Side-chain swaps in a minibinder against a bacterial GYD domain-containing protein

The target was a bacterial GYD domain-containing protein, with the sequence: MKWSVSVVAEGDRETTLDEIVALADAVATMSGIASGYGSMSYGAQMVIEAISADAAVEIAVPAFIQAAATANLPSWPVTRAEVIGEEQDMLDEE

The starting minibinder had the sequence: MSEMELLRLAENITKEAKEKGLMPWELIERMMETLKRIKKPEERRFLIYVFGILPHEYIEWYKEANQ

A model of the two together, with the target as the first chain:
Amino acid sequence: MKWSVSVVAEGDRETTLDEIVALADAVATMSGIASGYGSMSYGAQMVIEAISADAAVEIAVPAFIQAAATANLPSWPVTRAEVIGEEQDMLDEE
Amino acid sequence: MSEMELLRLAENITKEAKEKGLMPWELIERMMETLKRIKKPEERRFLIYVFGILPHEYIEWYKEANQ
């Protein structure tokens, strides 16, 4: 199953477009889109293959942190991790 | 491409996704494929900025359409 996972890290200054572009290039290998330009944050929306939404988050957060490090972004804490628009074949409606 | 043309390209991707009822991860994959085709650094920079905004709007629409 594929999931869209949004992960955001927040810091104490505005991010630059160069930083967001670098993040975009770093997450491209996991089908990710970078965001946060002009805000006090940087983030990505990533397509993650996993068996569940919880597993998708467990994969996405470390991958996002590694991508941010590869892009030479500051090590800001992750403040949001959210699965969005999930594809489901599980028993959610009991 | 000009900034207006790039913006229109990005808006058309989102519009088509809504018309087809694409899952949010399908929208992300389409955006990534589009970005692969854009080679000029200044065009990529602008498109990356725009693509950082549009998925949030699409996700909110998608949630409401499925509730």

All structures and binding outcomes described here were predictions, and none was checked by experiment.

(1) The first candidate carried W25Y, in the binder's second helix, where the tryptophan lay against target strand residues K2, S4 and V47. Predicted affinity was essentially unchanged. The tyrosine reached the same residues, and binder E29 added a packing contact with target K2, so a smaller aromatic ring appeared to serve equally well. The starting sequence remained the working design.

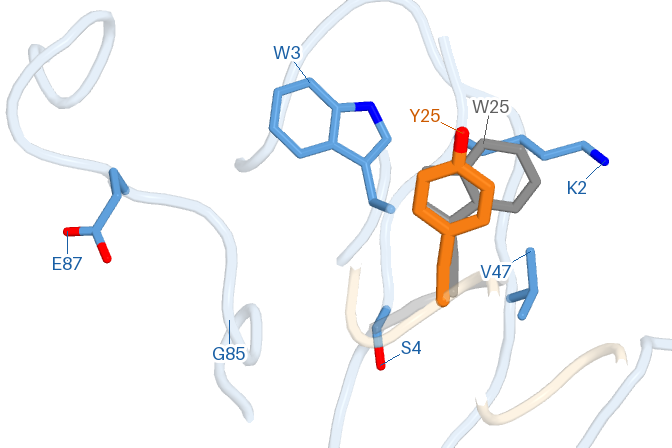
W25Y beside target K2, S4 and V47, with the old side chain in gray, the new one in orange and target residues in blue. Throughout, dashed lines are the polar contacts of just the one model drawn; the text follows the consensus of the predictions, so the two can differ.

(2) W25S replaced the same tryptophan, which covered target K2, S4 and V47, with a small polar residue. The modelled interface neither improved nor deteriorated, and the swap was not kept. Serine retained the V47 contact and hydrogen-bonded to target E86 through both backbone and side chain, which may have offset the lost packing.

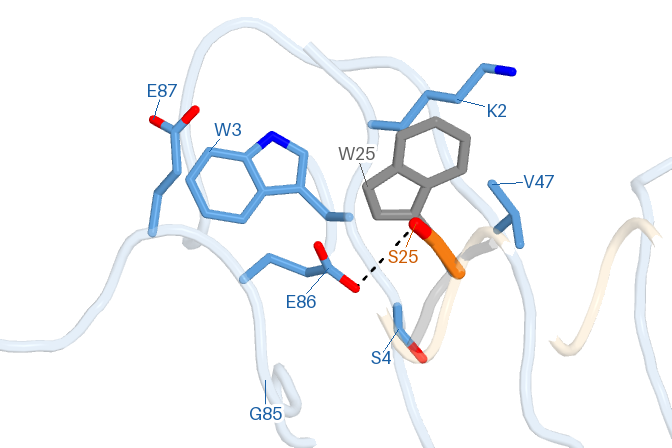
W25S with target K2, S4, V47 and E86.

(3) I48A shortened a side chain in the binder's third helix that rested on target helix residues I20, V21 and A24. Predicted affinity was far lower, and the candidate could not be placed reliably on the target. Alanine probably left this hydrophobic patch uncovered, suggesting that the isoleucine helped anchor the binder.

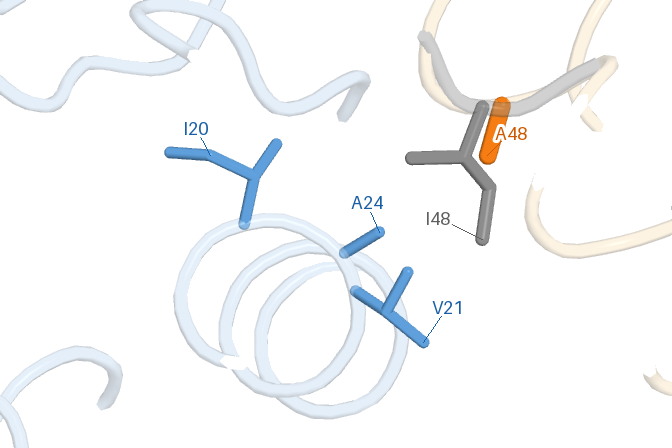
I48A, overlaid on the working design's pose, with target I20, V21 and A24.

(4) This candidate combined W25Y, at the contact with target K2, S4 and V47, and Y62W, at a third-helix position touching target G85. The pair left predicted affinity about where it had been and was not adopted. Binder Y25 preserved the contacts of the tryptophan, while W62 met target M90 instead of G85, apparently trading one contact for another of similar worth.

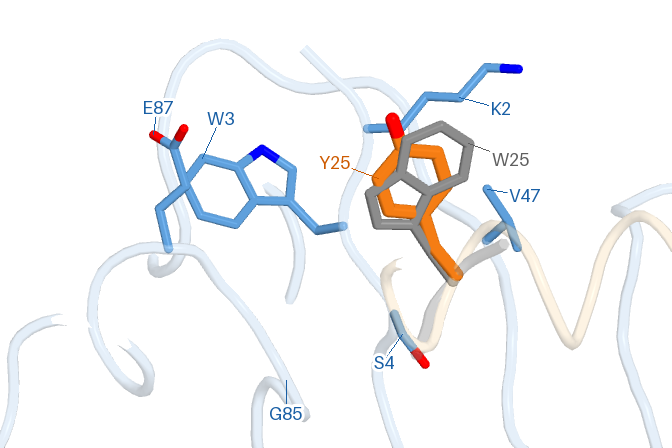
W25Y in the two-swap candidate, with target K2, S4 and V47.

(5) R45N altered a third-helix arginine that lay along target L17 and V21 and formed a salt bridge with target D18. The modelled interface was of much the same quality, and the working design kept its arginine. Asparagine touched only V21, which implied that the salt bridge had brought little net benefit.

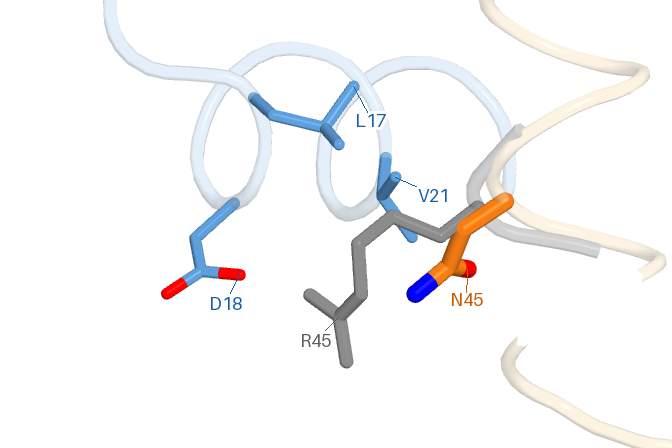
R45N with target L17, D18 and V21.

(6) E29M and I48L were made together. The second-helix glutamate had formed a salt bridge with target K2, and the isoleucine had covered target I20, V21 and A24. The modelled interface deteriorated sharply, leaving no dependable binding arrangement. Loss of the charge pair, the different branching of leucine, or both could have been responsible.

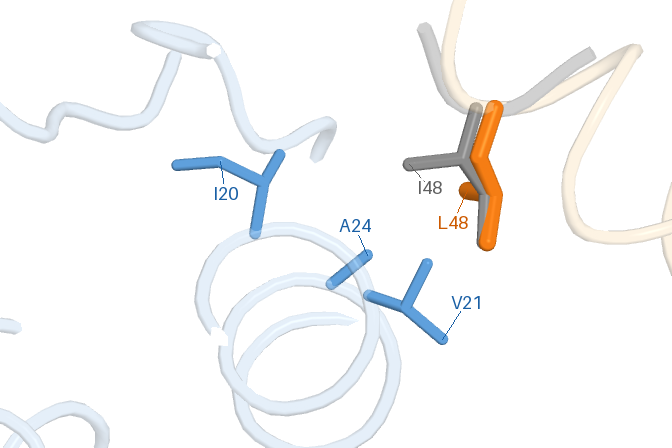
I48L with target I20, V21 and A24.

(7) I28L exchanged one aliphatic isomer for another in the second helix, opposite target strand residues I33, Q45 and V47. Predicted affinity held steady, and the swap was not carried forward. Leucine kept those contacts and also reached target M46, so this part of the sheet seemed to accept either shape.

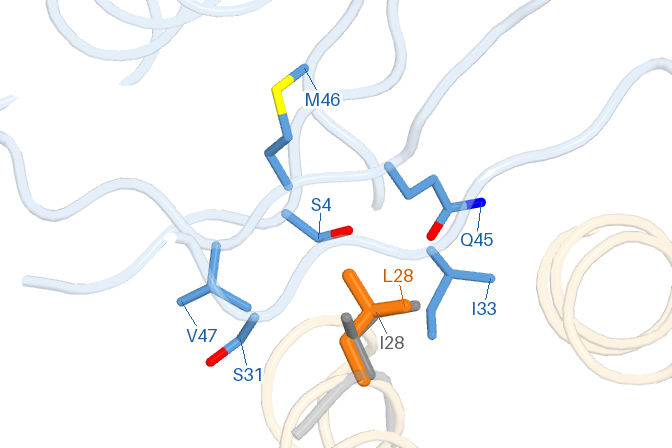
I28L with target I33, Q45, M46 and V47.

(8) F51W enlarged a third-helix aromatic residue that sat against target I33. The candidate had much lower predicted affinity, and its position on the target was uncertain. No contacts were available to explain this, although the bulkier indole may not have fitted the space occupied by the phenyl ring.

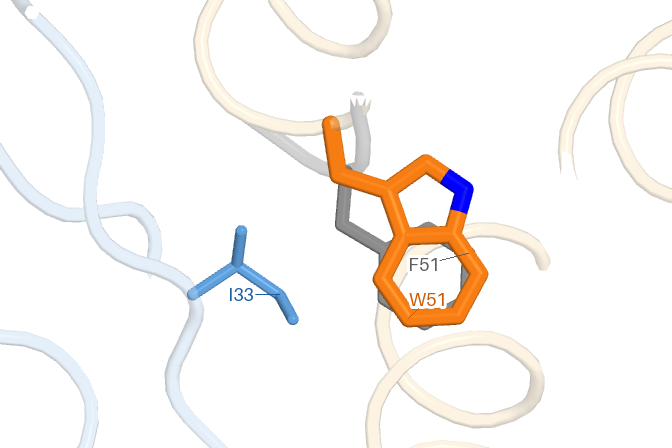
F51W with target I33.

(9) E29D shortened the acidic side chain paired with target K2, while Y62L replaced the ring next to target G85. Together they caused a large deterioration in the modelled interface, and no trustworthy placement emerged. Aspartate may have been too short to reach the lysine, or leucine a poor substitute for the ring, but the two effects could not be separated.

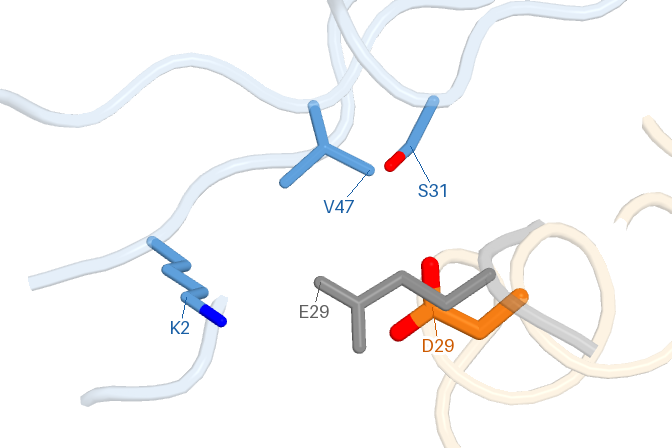
E29D with target K2, S31 and V47.

(10) P55L replaced a third-helix proline that only grazed target Q45. The modelled interface improved, and this candidate became the working design. Leucine settled against target I33 and Q45, and binder loop residue M23 gained a contact with target G85. The longer side chain probably filled a gap over the sheet, and removing a proline may also have steadied the helix.

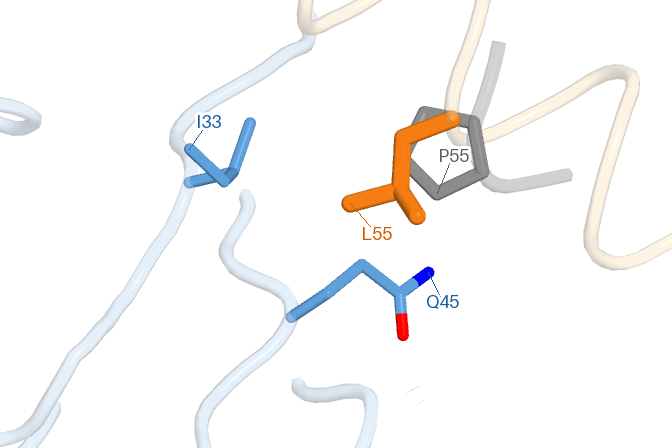
P55L with target I33 and Q45.

(11) W25D introduced an acid where the tryptophan now touched target K2 and V47. Predicted affinity was lower than for the working design. Aspartate retained only V47, and binder M23 lost its contact with target G85. Because serine had been tolerated in the starting design, small size alone seemed an unlikely cause. A charge beside the nonpolar valine, with no salt bridge to K2, may have been the difficulty.

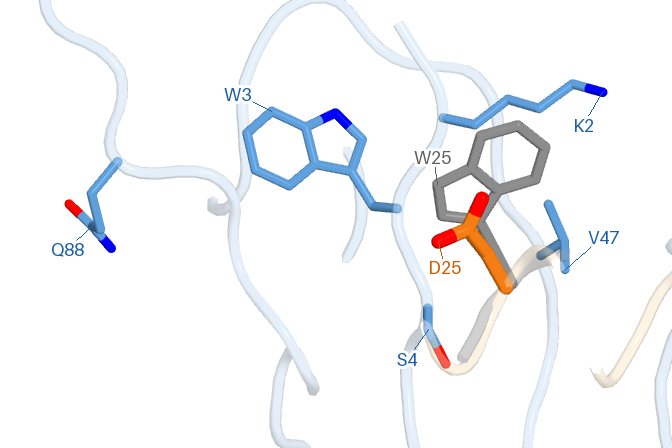
W25D with target K2, W3, S4 and V47.

(12) M32W was paired with R44N. The second-helix methionine had contacted target A28, S31 and I33, and the third-helix arginine had formed a salt bridge with target D25. With both swaps, the modelled interface deteriorated. Tryptophan kept the methionine's partners and added a hydrogen bond to the backbone of target G32, whereas asparagine made no lasting contact. The lost salt bridge or the added bulk may have outweighed the new bond.

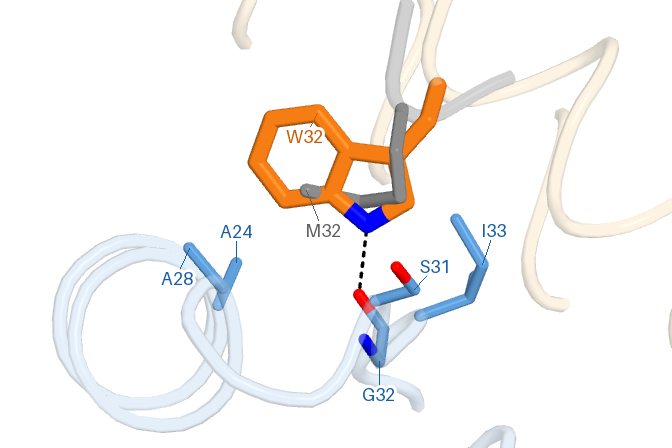
M32W with target A28, S31, G32 and I33.

(13) Y49I and Y62W changed two third-helix tyrosines, the first touching target L17 and Y37 and the second target G85. Predicted affinity was higher, and both swaps entered the working design. Isoleucine kept its predecessor's contacts and added target I20, while tryptophan lay against target I84. Better hydrophobic packing was a plausible cause. Y62W had appeared in the neutral fourth candidate, but in a different background, so neither swap could be credited alone.

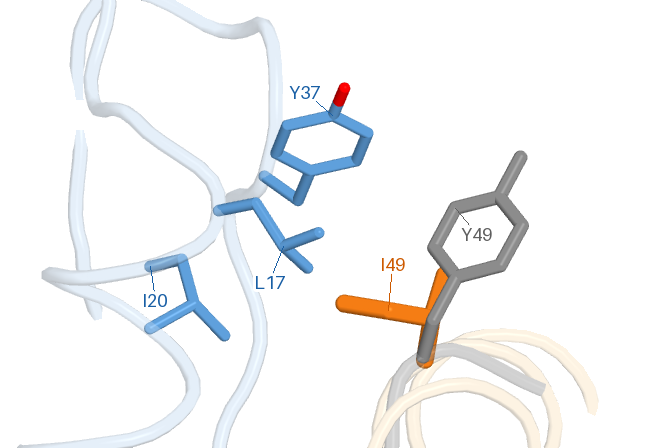
Y49I with target L17, I20 and Y37.

(14) H56E replaced a third-helix histidine that had no persistent contact with the target. An improved modelled interface resulted, and the swap was carried forward. Glutamate lay against target strand residue S35 and hydrogen-bonded to it. A carboxylate is a good acceptor for a serine hydroxyl, which probably made an idle position useful.

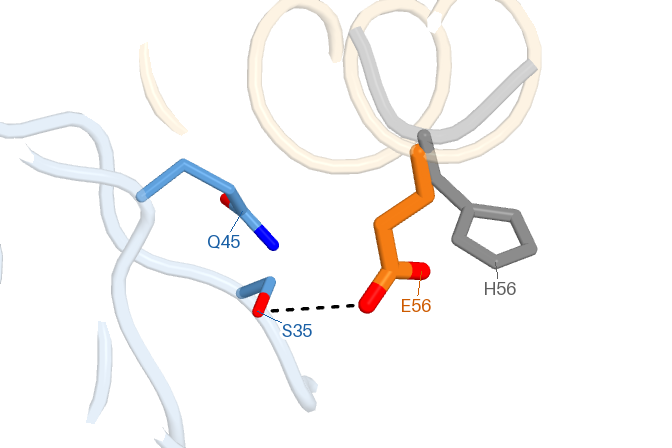
H56E with target S35 and Q45.

(15) R45L put leucine in place of the arginine that paired with target D18 and touched target V21. This candidate showed higher predicted affinity and became the working design. Leucine contacted target L17 and V21, although binder R44 lost its salt bridge to target D25 and binder E60 came near the similarly charged target E82. Since asparagine had been neutral here, the gain more likely came from nonpolar packing than from simply removing the arginine.

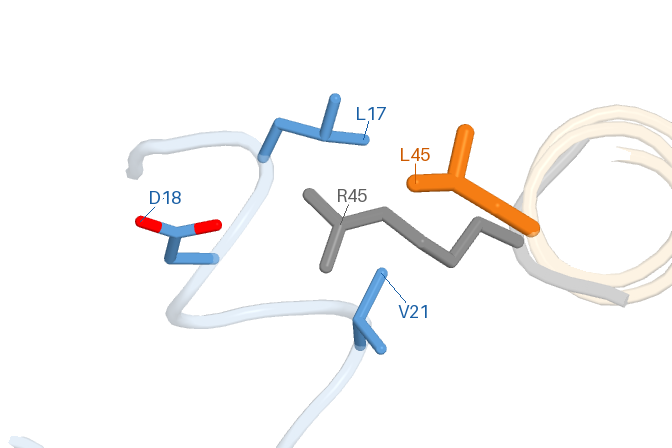
R45L with target L17, D18 and V21.

(16) I13M changed a residue in the binder's first helix that did not consistently touch the target. No appreciable change in predicted affinity followed, and the swap was set aside. Methionine likewise stayed clear of the target, which probably explained its lack of effect. Binder W25 lost a contact with target W3 at no evident cost.

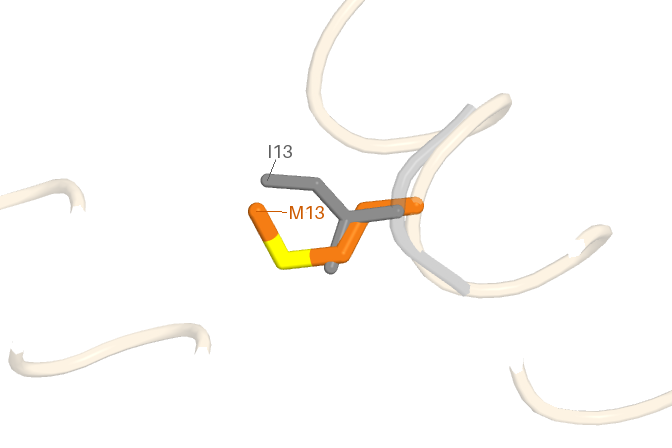
I13M, with no target residue near enough to be drawn.

(17) E29R reversed the charge of the glutamate that formed a salt bridge with target K2. The modelled interface deteriorated severely. Arginine still lay against K2, bringing two positive charges together, and binder K63 lost its packing against target E82. The replacement of attraction by repulsion was the likely cause.

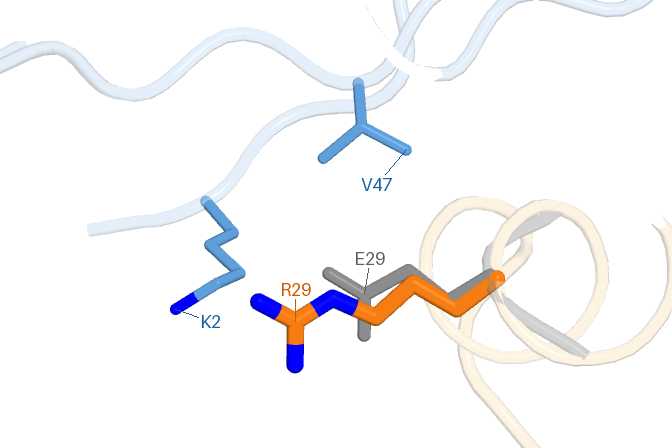
E29R with target K2 and V47.

(18) W25R and E29R placed arginines where tryptophan had covered target K2, W3, S4 and V47 and glutamate had paired with K2. Predicted affinity was far below that of the working design, and the binder found no reliable position. Extra positive charge near the lysine was probably unfavorable, but E29R alone had already caused a large loss, so the share due to W25R was unclear.

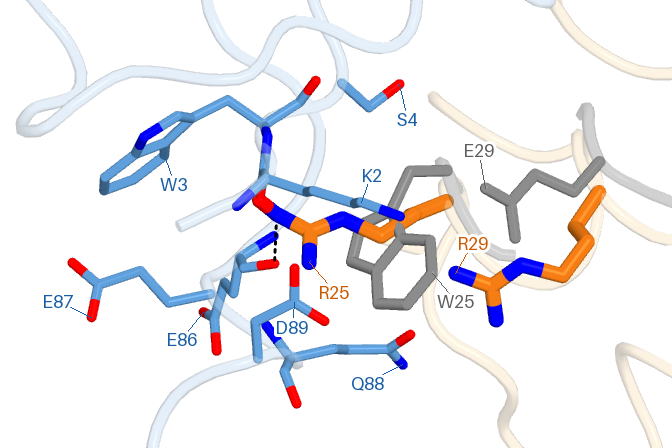
W25R and E29R with target K2, W3, S4 and E86.

The best design overall was the fifteenth candidate, which carried R45L, Y49I, P55L, H56E and Y62W. Its interface was modelled with confidence, and its predicted affinity was far higher than that of the starting design. Its sequence was: MSEMELLRLAENITKEAKEKGLMPWELIERMMETLKRIKKPEERLFLIIVFGILLEEYIEWWKEANQ

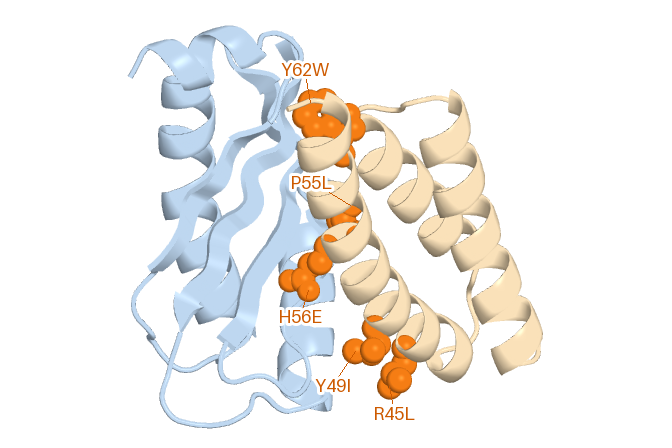
The final complex, with the target in pale blue, the binder in pale orange and side chains that differ from the start as orange spheres.

The predictions favored a binder whose second and third helices covered two largely nonpolar target surfaces. On the target helix bearing L17, I20, V21 and A24, they favored substantial aliphatic side chains, supplied by binder L45, I48 and I49, although I49 was only tested alongside another swap. On the target sheet around I33, Q45 and V47, contact came from binder I28, M31, M32 and L55. Position 28 accepted leucine as well as isoleucine, and position 55 did better with leucine than with proline.

Around these surfaces, the predictions favored binder glutamates at position 29, opposite target K2, and at position 56, beside target S35. Binder P24, W62 and K63 covered target I84, with K63 also pairing with target E82. Binder position 25 accepted tryptophan, tyrosine or serine, and the salt bridge to target D18 was dispensable.

The predictions disfavored a positive charge at binder position 29, aspartate at 25, alanine at 48 and tryptophan at 51. They also disfavored E29M with I48L, E29D with Y62L, and M32W with R44N, without showing which swap in each pair was responsible.